# Tuning a nanobody against an archaeal winged helix protein

The target is an archaeal ArnR1-like winged helix-turn-helix domain-containing protein.

Target sequence: MVGRREKFQIIDDILNLLMEKGKVKITHILYGSNLSYDRLKVYIEELKENQFIEIVKEKDKTLYKITDKGLKLISETKKFKEMMDAFGI

Starting nanobody, numbered sequentially along its chain: QVQLVESGGSLVQPGGSLRLSCAASGRTFSDYNMGWFRQAPGKEREFVAAIKRYSGSTNYADSAKGRFTLSRDNTKNTVYLQMNSLKPDDTAVYYCAASRGFLLSRSGDDYDYWGQGTQVTVSS

Structure prediction before any mutation:
């Protein structure tokens, strides 16, 4: 079980991946990672429940994309880190 | 699969500076976390610095903080390690490494691809 900081870092990475790639299948998110599908699915469901990502259906494919709320989370996280760096924290 | 080639290692005097480069070949460089490790003679390889894919967040070993700066340029498929205020203890072979993990890791075991290394020697 990952700690709270690691969980946030995984969530941030997934959101950034979706921002960079647009709409993707869950298998694309999983590719090359050291997470199992079952563990990744837990993060994906949590992100969807909190409206940071959404499902887009294209024909027979289930795709995931970042929402405006998710984009705001990335922006606020970046601002917070920049502020901490400015103060040497 | 990605191939990594380090360059920039040299002999420098204490207090000097060097910039190491790691050029990556292959697709999807932007999908990799990138790390620098070093190994001095008779010692185990140790973590120096790493930079997260996408976000660009960095993590530095205590010995590197304040002196080394890691950056990446995804348009050139290259990471840079700017090393300032070099000390004899920084003498080592420096290795570039790549990983697709969700977390930035300080453990070499989490990196799948490695360069051949570049020698940095800090001596009078």

All structures and binding effects described here are computed, not measured.

## Round 1: leucine 103 to aspartate

Q: Leu103, in the binder's CDR3 loop, rests against the target's Glu6, Gln9 and Ile10. What does aspartate do here?

A: It is predicted to weaken binding, so the starting design remains the reference, our best so far. No reliable pose emerges, possibly because target Glu6 repels the new negative charge.

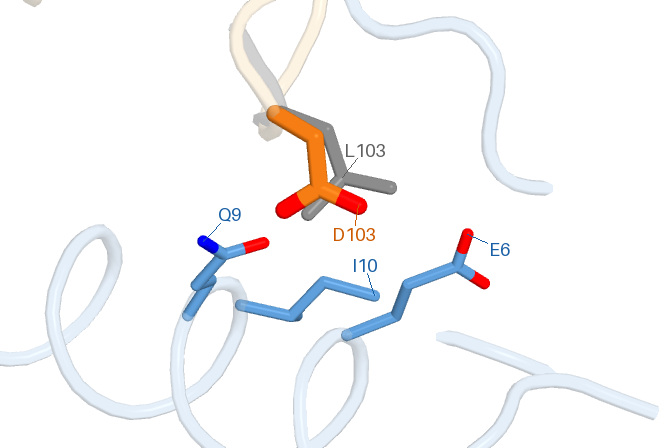
Leucine 103 (gray) to aspartate (orange), overlaid on the reference pose, with target Glu6, Gln9 and Ile10 in blue. Each close-up shows one of several predicted models, with close polar atoms joined by dashes; the text follows the consensus of the predictions, so the two can differ.

## Round 2: leucine 103 to asparagine

Q: What if the same leucine becomes asparagine, aspartate's neutral counterpart?

A: Computed binding holds about level, and the reference stays. Asn103 touches only target Gln9. Elsewhere, binder Ser30 gains a hydrogen bond to target Lys21, and packing against target Asp13 shifts from binder Lys52 to Tyr54. Position 103 seems to tolerate polarity better than negative charge.

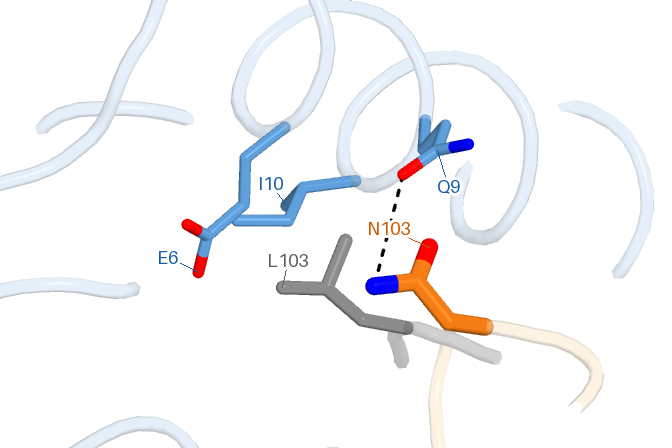
Leucine 103 to asparagine, beside target Glu6, Gln9 and Ile10.

## Round 3: lysine 52 to aspartate

Q: Lys52, in CDR2, lies against target Asp13 and forms a salt bridge with it. How does aspartate compare?

A: It brings a large predicted loss. The binder cannot be placed with confidence, probably because an attractive pair becomes two repelling acids.

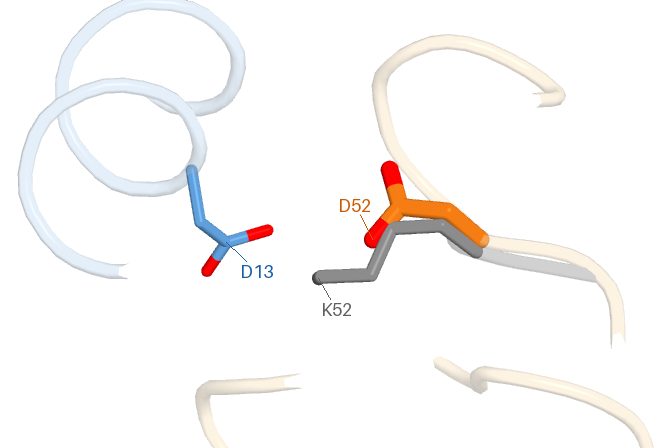
Lysine 52 to aspartate, overlaid on the reference pose near target Asp13.

## Round 4: tyrosine 54 to histidine

Q: Tyr54, also in CDR2, covers Asn16, Leu17 and Glu20 on a target helix. What happens with histidine?

A: Computed binding goes down, and the pose is uncertain. The smaller, more polar ring may cover this surface less well.

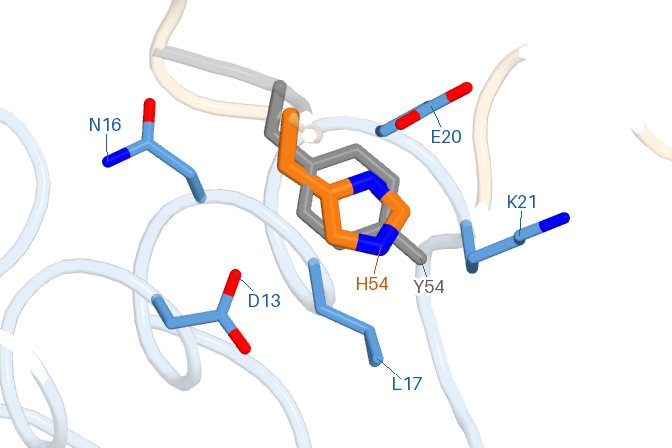
Tyrosine 54 to histidine, facing target Asn16, Leu17 and Glu20.

## Round 5: arginine 100 to tyrosine

Q: Arg100, in CDR3, leans on the target's loop residues Tyr31 and Gly32. How does tyrosine fare in its place?

A: The result is a predicted loss, with no dependable pose. A rigid ring may fit this loop less well than a long, flexible, positively charged side chain.

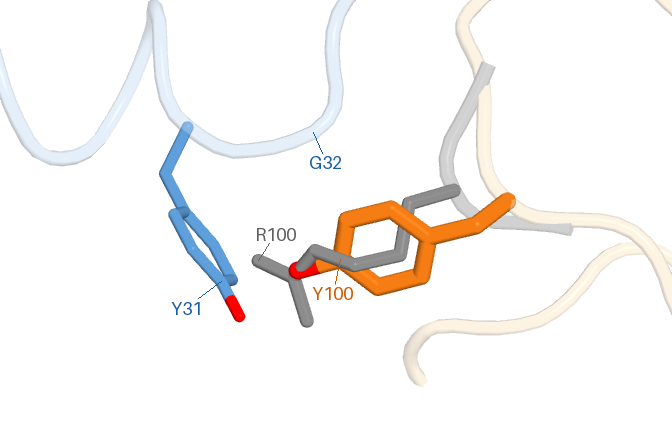
Arginine 100 to tyrosine, beside target Tyr31 and Gly32.

## Round 6: tyrosine 54 to threonine

Q: What if threonine replaces Tyr54 against the target's Asn16, Leu17 and Glu20?

A: Computed binding goes down sharply, leaving no trustworthy pose. Threonine keeps a hydroxyl yet fares worse than histidine, suggesting that the broad ring is what matters.

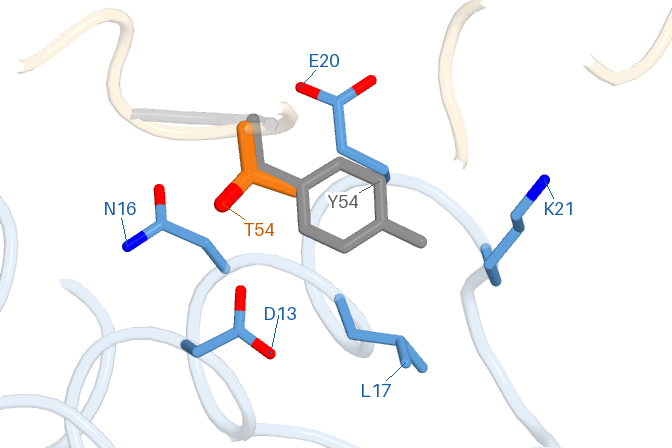
Tyrosine 54 to threonine, overlaid on the reference pose by target Asn16, Leu17 and Glu20.

## Round 7: leucine 103 to glutamate

Q: Leu103 meets target Glu6, Gln9 and Ile10. What does glutamate, one carbon longer than aspartate, do there?

A: It is predicted to weaken binding, and its contacts are unresolved. Both acids lose where asparagine holds level, which fits repulsion from target Glu6.

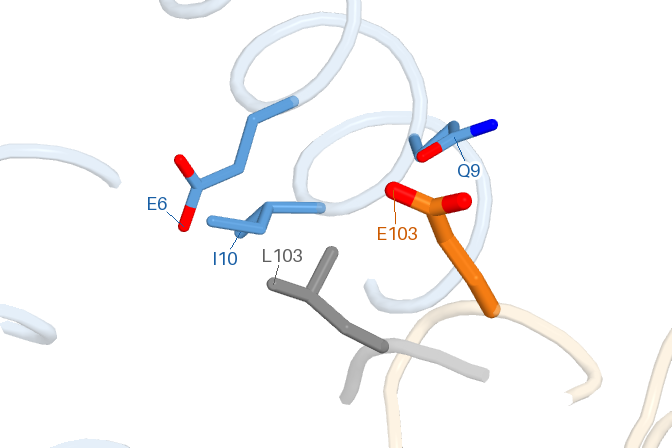
Leucine 103 to glutamate, near target Glu6, Gln9 and Ile10.

## Round 8: arginine 53 to histidine

Q: Arg53, in CDR2, also forms a salt bridge with target Asp13. What follows a change to histidine?

A: A large predicted loss follows, without a credible pose. Histidine is shorter and mostly neutral, so it probably cannot maintain the bridge.

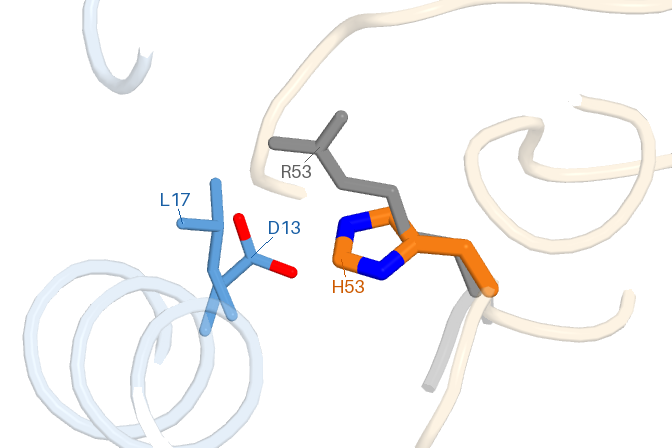
Arginine 53 to histidine, overlaid on the reference pose with target Asp13 and Leu17.

## Round 9: glycine 101 to asparagine

Q: Gly101, in CDR3, only grazes target Gly32. What does an asparagine side chain do here?

A: Computed binding goes up, and this design becomes the reference. Asn101 rests against target Asn34 and hydrogen bonds to its backbone, while binder Tyr54 picks up contact with target Asp13. The added grip on the target loop likely contributes.

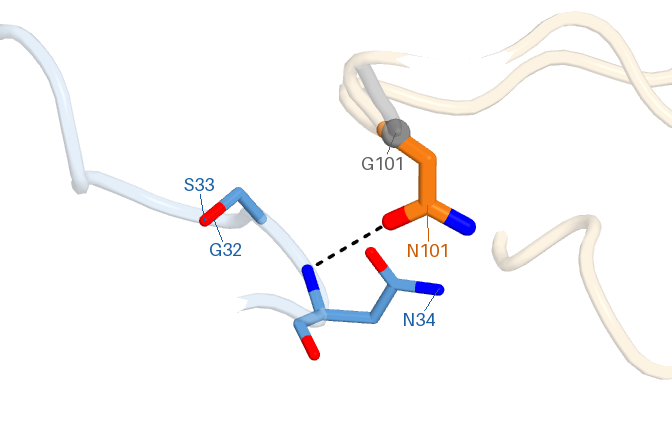
Glycine 101 to asparagine, alongside target Gly32, Ser33 and Asn34.

## Round 10: phenylalanine 102 to tyrosine

Q: Phe102, in CDR3, sits among the target's Ile10, Asp13, Ile14, Ile29, Ser33 and Leu35. What is the effect of tyrosine's extra hydroxyl?

A: It is predicted to weaken binding greatly, and no clear pose remains. This mostly hydrophobic pocket may lack the room or a hydrogen-bond partner for a buried hydroxyl.

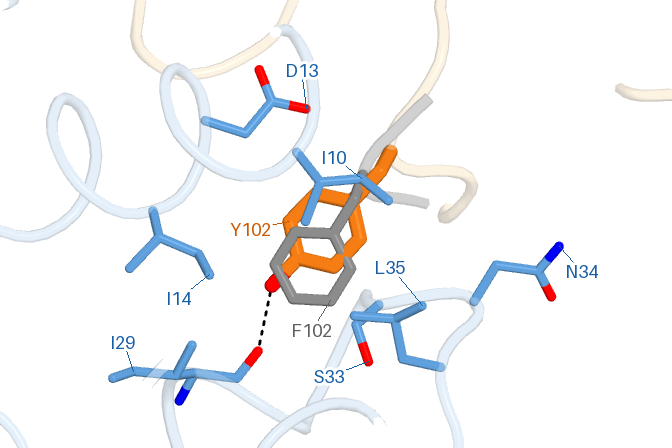
Phenylalanine 102 to tyrosine, among target Ile10, Ile14, Ile29 and Leu35.

## Round 11: asparagine 101 to aspartate

Q: Asn101 touches target Asn34 and bonds to its backbone. How does the similarly shaped aspartate behave?

A: The predicted loss is large, and the placement is unreliable. Aspartate adds a charge and its side chain cannot donate a hydrogen bond; either could spoil the backbone contact.

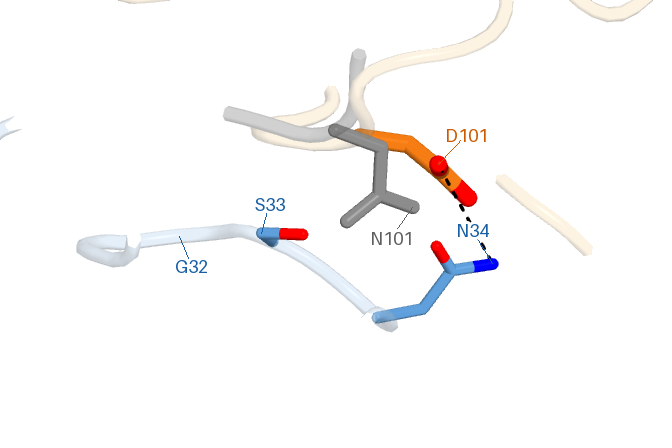
Asparagine 101 to aspartate, by target Gly32, Ser33 and Asn34.

## Round 12: phenylalanine 102 to asparagine

Q: What if asparagine takes Phe102's place in the target's isoleucine-rich pocket?

A: Computed binding goes down steeply, with no convincing pose. A small polar side chain presumably leaves the greasy pocket underfilled.

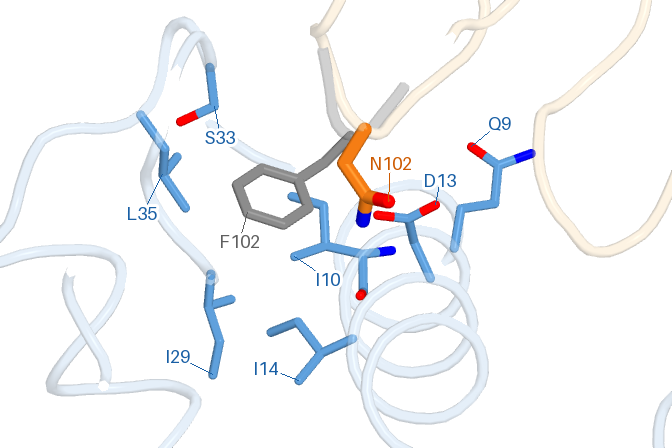
Phenylalanine 102 to asparagine, overlaid on the reference pose among target Ile10, Ile14, Ile29 and Leu35.

## Round 13: arginine 53 to methionine

Q: Arg53 pairs with target Asp13. How does long, uncharged methionine compare?

A: It gives a large predicted loss and an uncertain pose. Together with histidine, this suggests the position needs a positive charge.

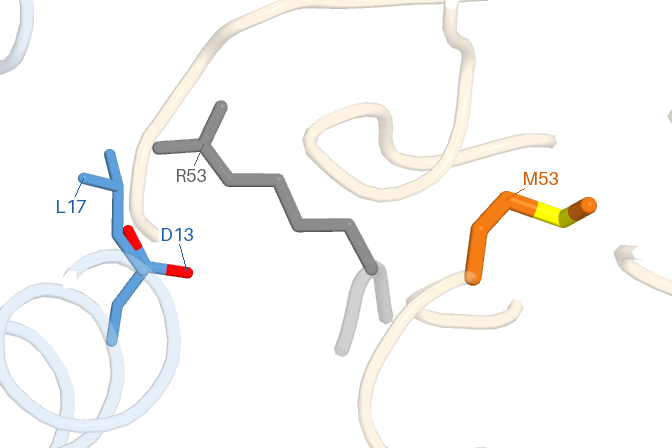
Arginine 53 to methionine, overlaid on the reference pose near target Asp13 and Leu17.

## Round 14: serine 30 to arginine

Q: Ser30, in CDR1, makes only faint contact with target Glu20. What happens with arginine?

A: The change is predicted to strengthen binding and joins Asn101 in the reference. Arg30 forms a salt bridge with target Glu20, although binder Tyr54 loses its contact with target Asp13. Arginine's reach and charge probably explain the gain.

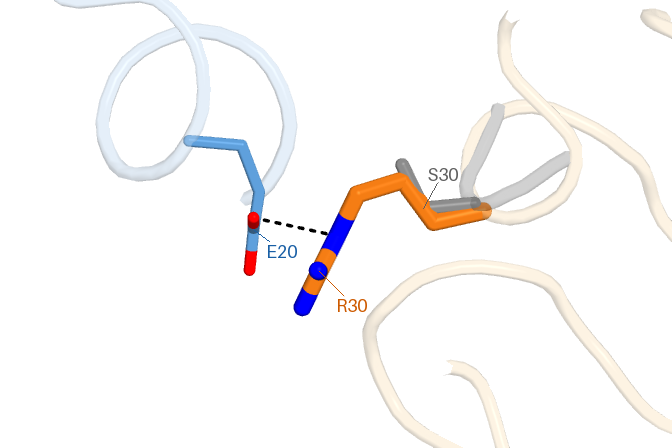
Serine 30 to arginine, opposite target Glu20.

## Round 15: leucine 103 to valine

Q: Leu103 still lies against target Glu6, Gln9 and Ile10. What about the shorter valine?

A: Computed binding is essentially unchanged, so the reference keeps leucine. Val103 touches the same residues, suggesting that a smaller hydrophobic group suffices.

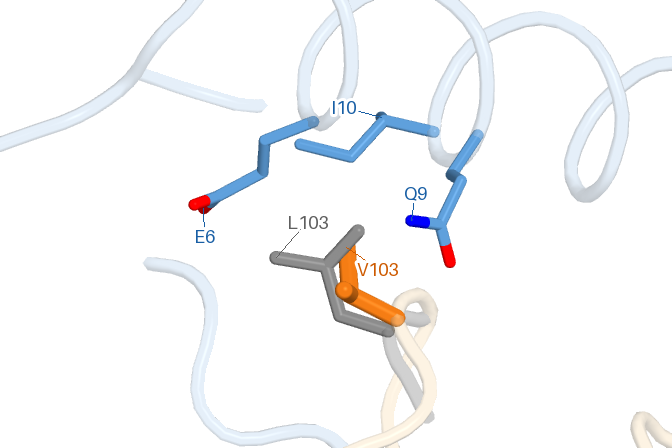
Leucine 103 to valine, against target Glu6, Gln9 and Ile10.

## Round 16: arginine 100 to glutamine

Q: Arg100 contacts target Tyr31 and Gly32. How does glutamine fare?

A: Computed binding goes down. Gln100 keeps Gly32 but loses Tyr31, and binder Asn101 loses its hydrogen bond to target Asn34. Arginine may help seat this whole stretch of CDR3.

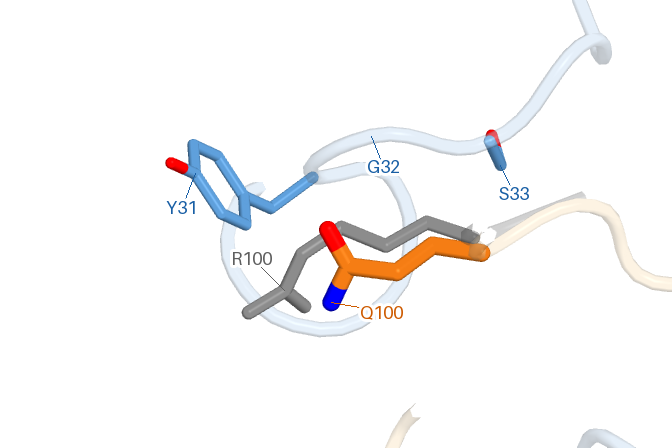
Arginine 100 to glutamine, near target Tyr31, Gly32 and Ser33.

## Round 17: aspartate 31 to asparagine

Q: Asp31, in CDR1, makes a salt bridge with target Lys21. What does neutral asparagine do?

A: It is predicted to weaken binding substantially, and no pose can be trusted. Since the shape hardly changes, the missing charge is the likely cause.

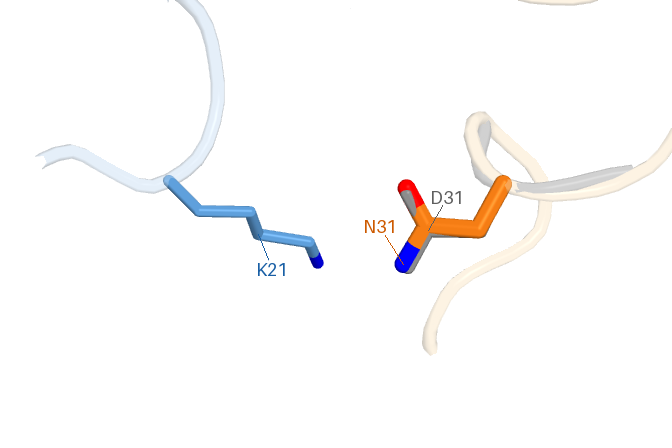
Aspartate 31 to asparagine, overlaid on the reference pose beside target Lys21.

## Round 18: serine 55 to threonine

Q: Ser55, in CDR2, brushes target Asp12 and Asn16. What comes of threonine's extra methyl group?

A: It yields a predicted gain and enters the reference. Thr55 still only skims those residues, while binder Tyr54 regains contact with target Asp13. The effect may be indirect, as threonine's own contacts do not explain it.

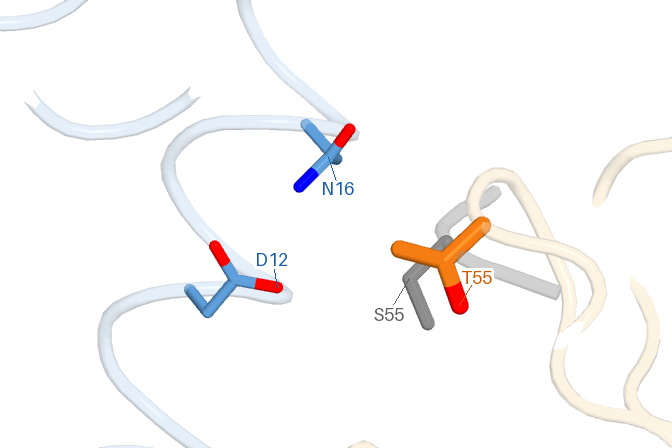
Serine 55 to threonine, near target Asp12 and Asn16.

## The resulting design

The best design overall: QVQLVESGGSLVQPGGSLRLSCAASGRTFRDYNMGWFRQAPGKEREFVAAIKRYTGSTNYADSAKGRFTLSRDNTKNTVYLQMNSLKPDDTAVYYCAASRNFLLSRSGDDYDYWGQGTQVTVSS

It combines glycine 101 to asparagine, serine 30 to arginine and serine 55 to threonine for a large predicted gain over the start. Confidence in its modelled interface is moderate.

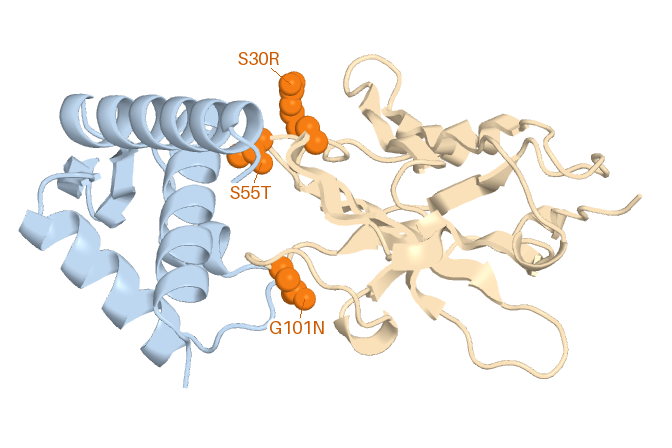
The whole final complex, with the target in pale blue, the binder in pale orange and the changed side chains as orange spheres.

## What this target wants from a binder

The predictions favor complementary charges along the target's helical surface: binder Lys52 and Arg53 against target Asp13, binder Arg30 against target Glu20, and binder Asp31 against target Lys21.

They also favor distinct aromatic roles. The binder's Phe102 fills the hydrophobic pocket with a nonpolar ring, while its Tyr54 spreads across target Asp13, Asn16, Leu17 and Glu20. Next door, threonine is preferred to serine at 55 for unclear reasons.

The target's loop appears to reward hydrogen bonds to its backbone. In the final model, binder Arg100 makes one to target Tyr31, and binder Asn101 makes one to target Asn34. Binder position 103 is more forgiving, accepting leucine, valine or asparagine.

On the binder, the predictions argue against acids at 52, 101 or 103, losing the charge at 31 or 53, shrinking Tyr54, swapping Arg100 for tyrosine or glutamine, and adding polarity at 102.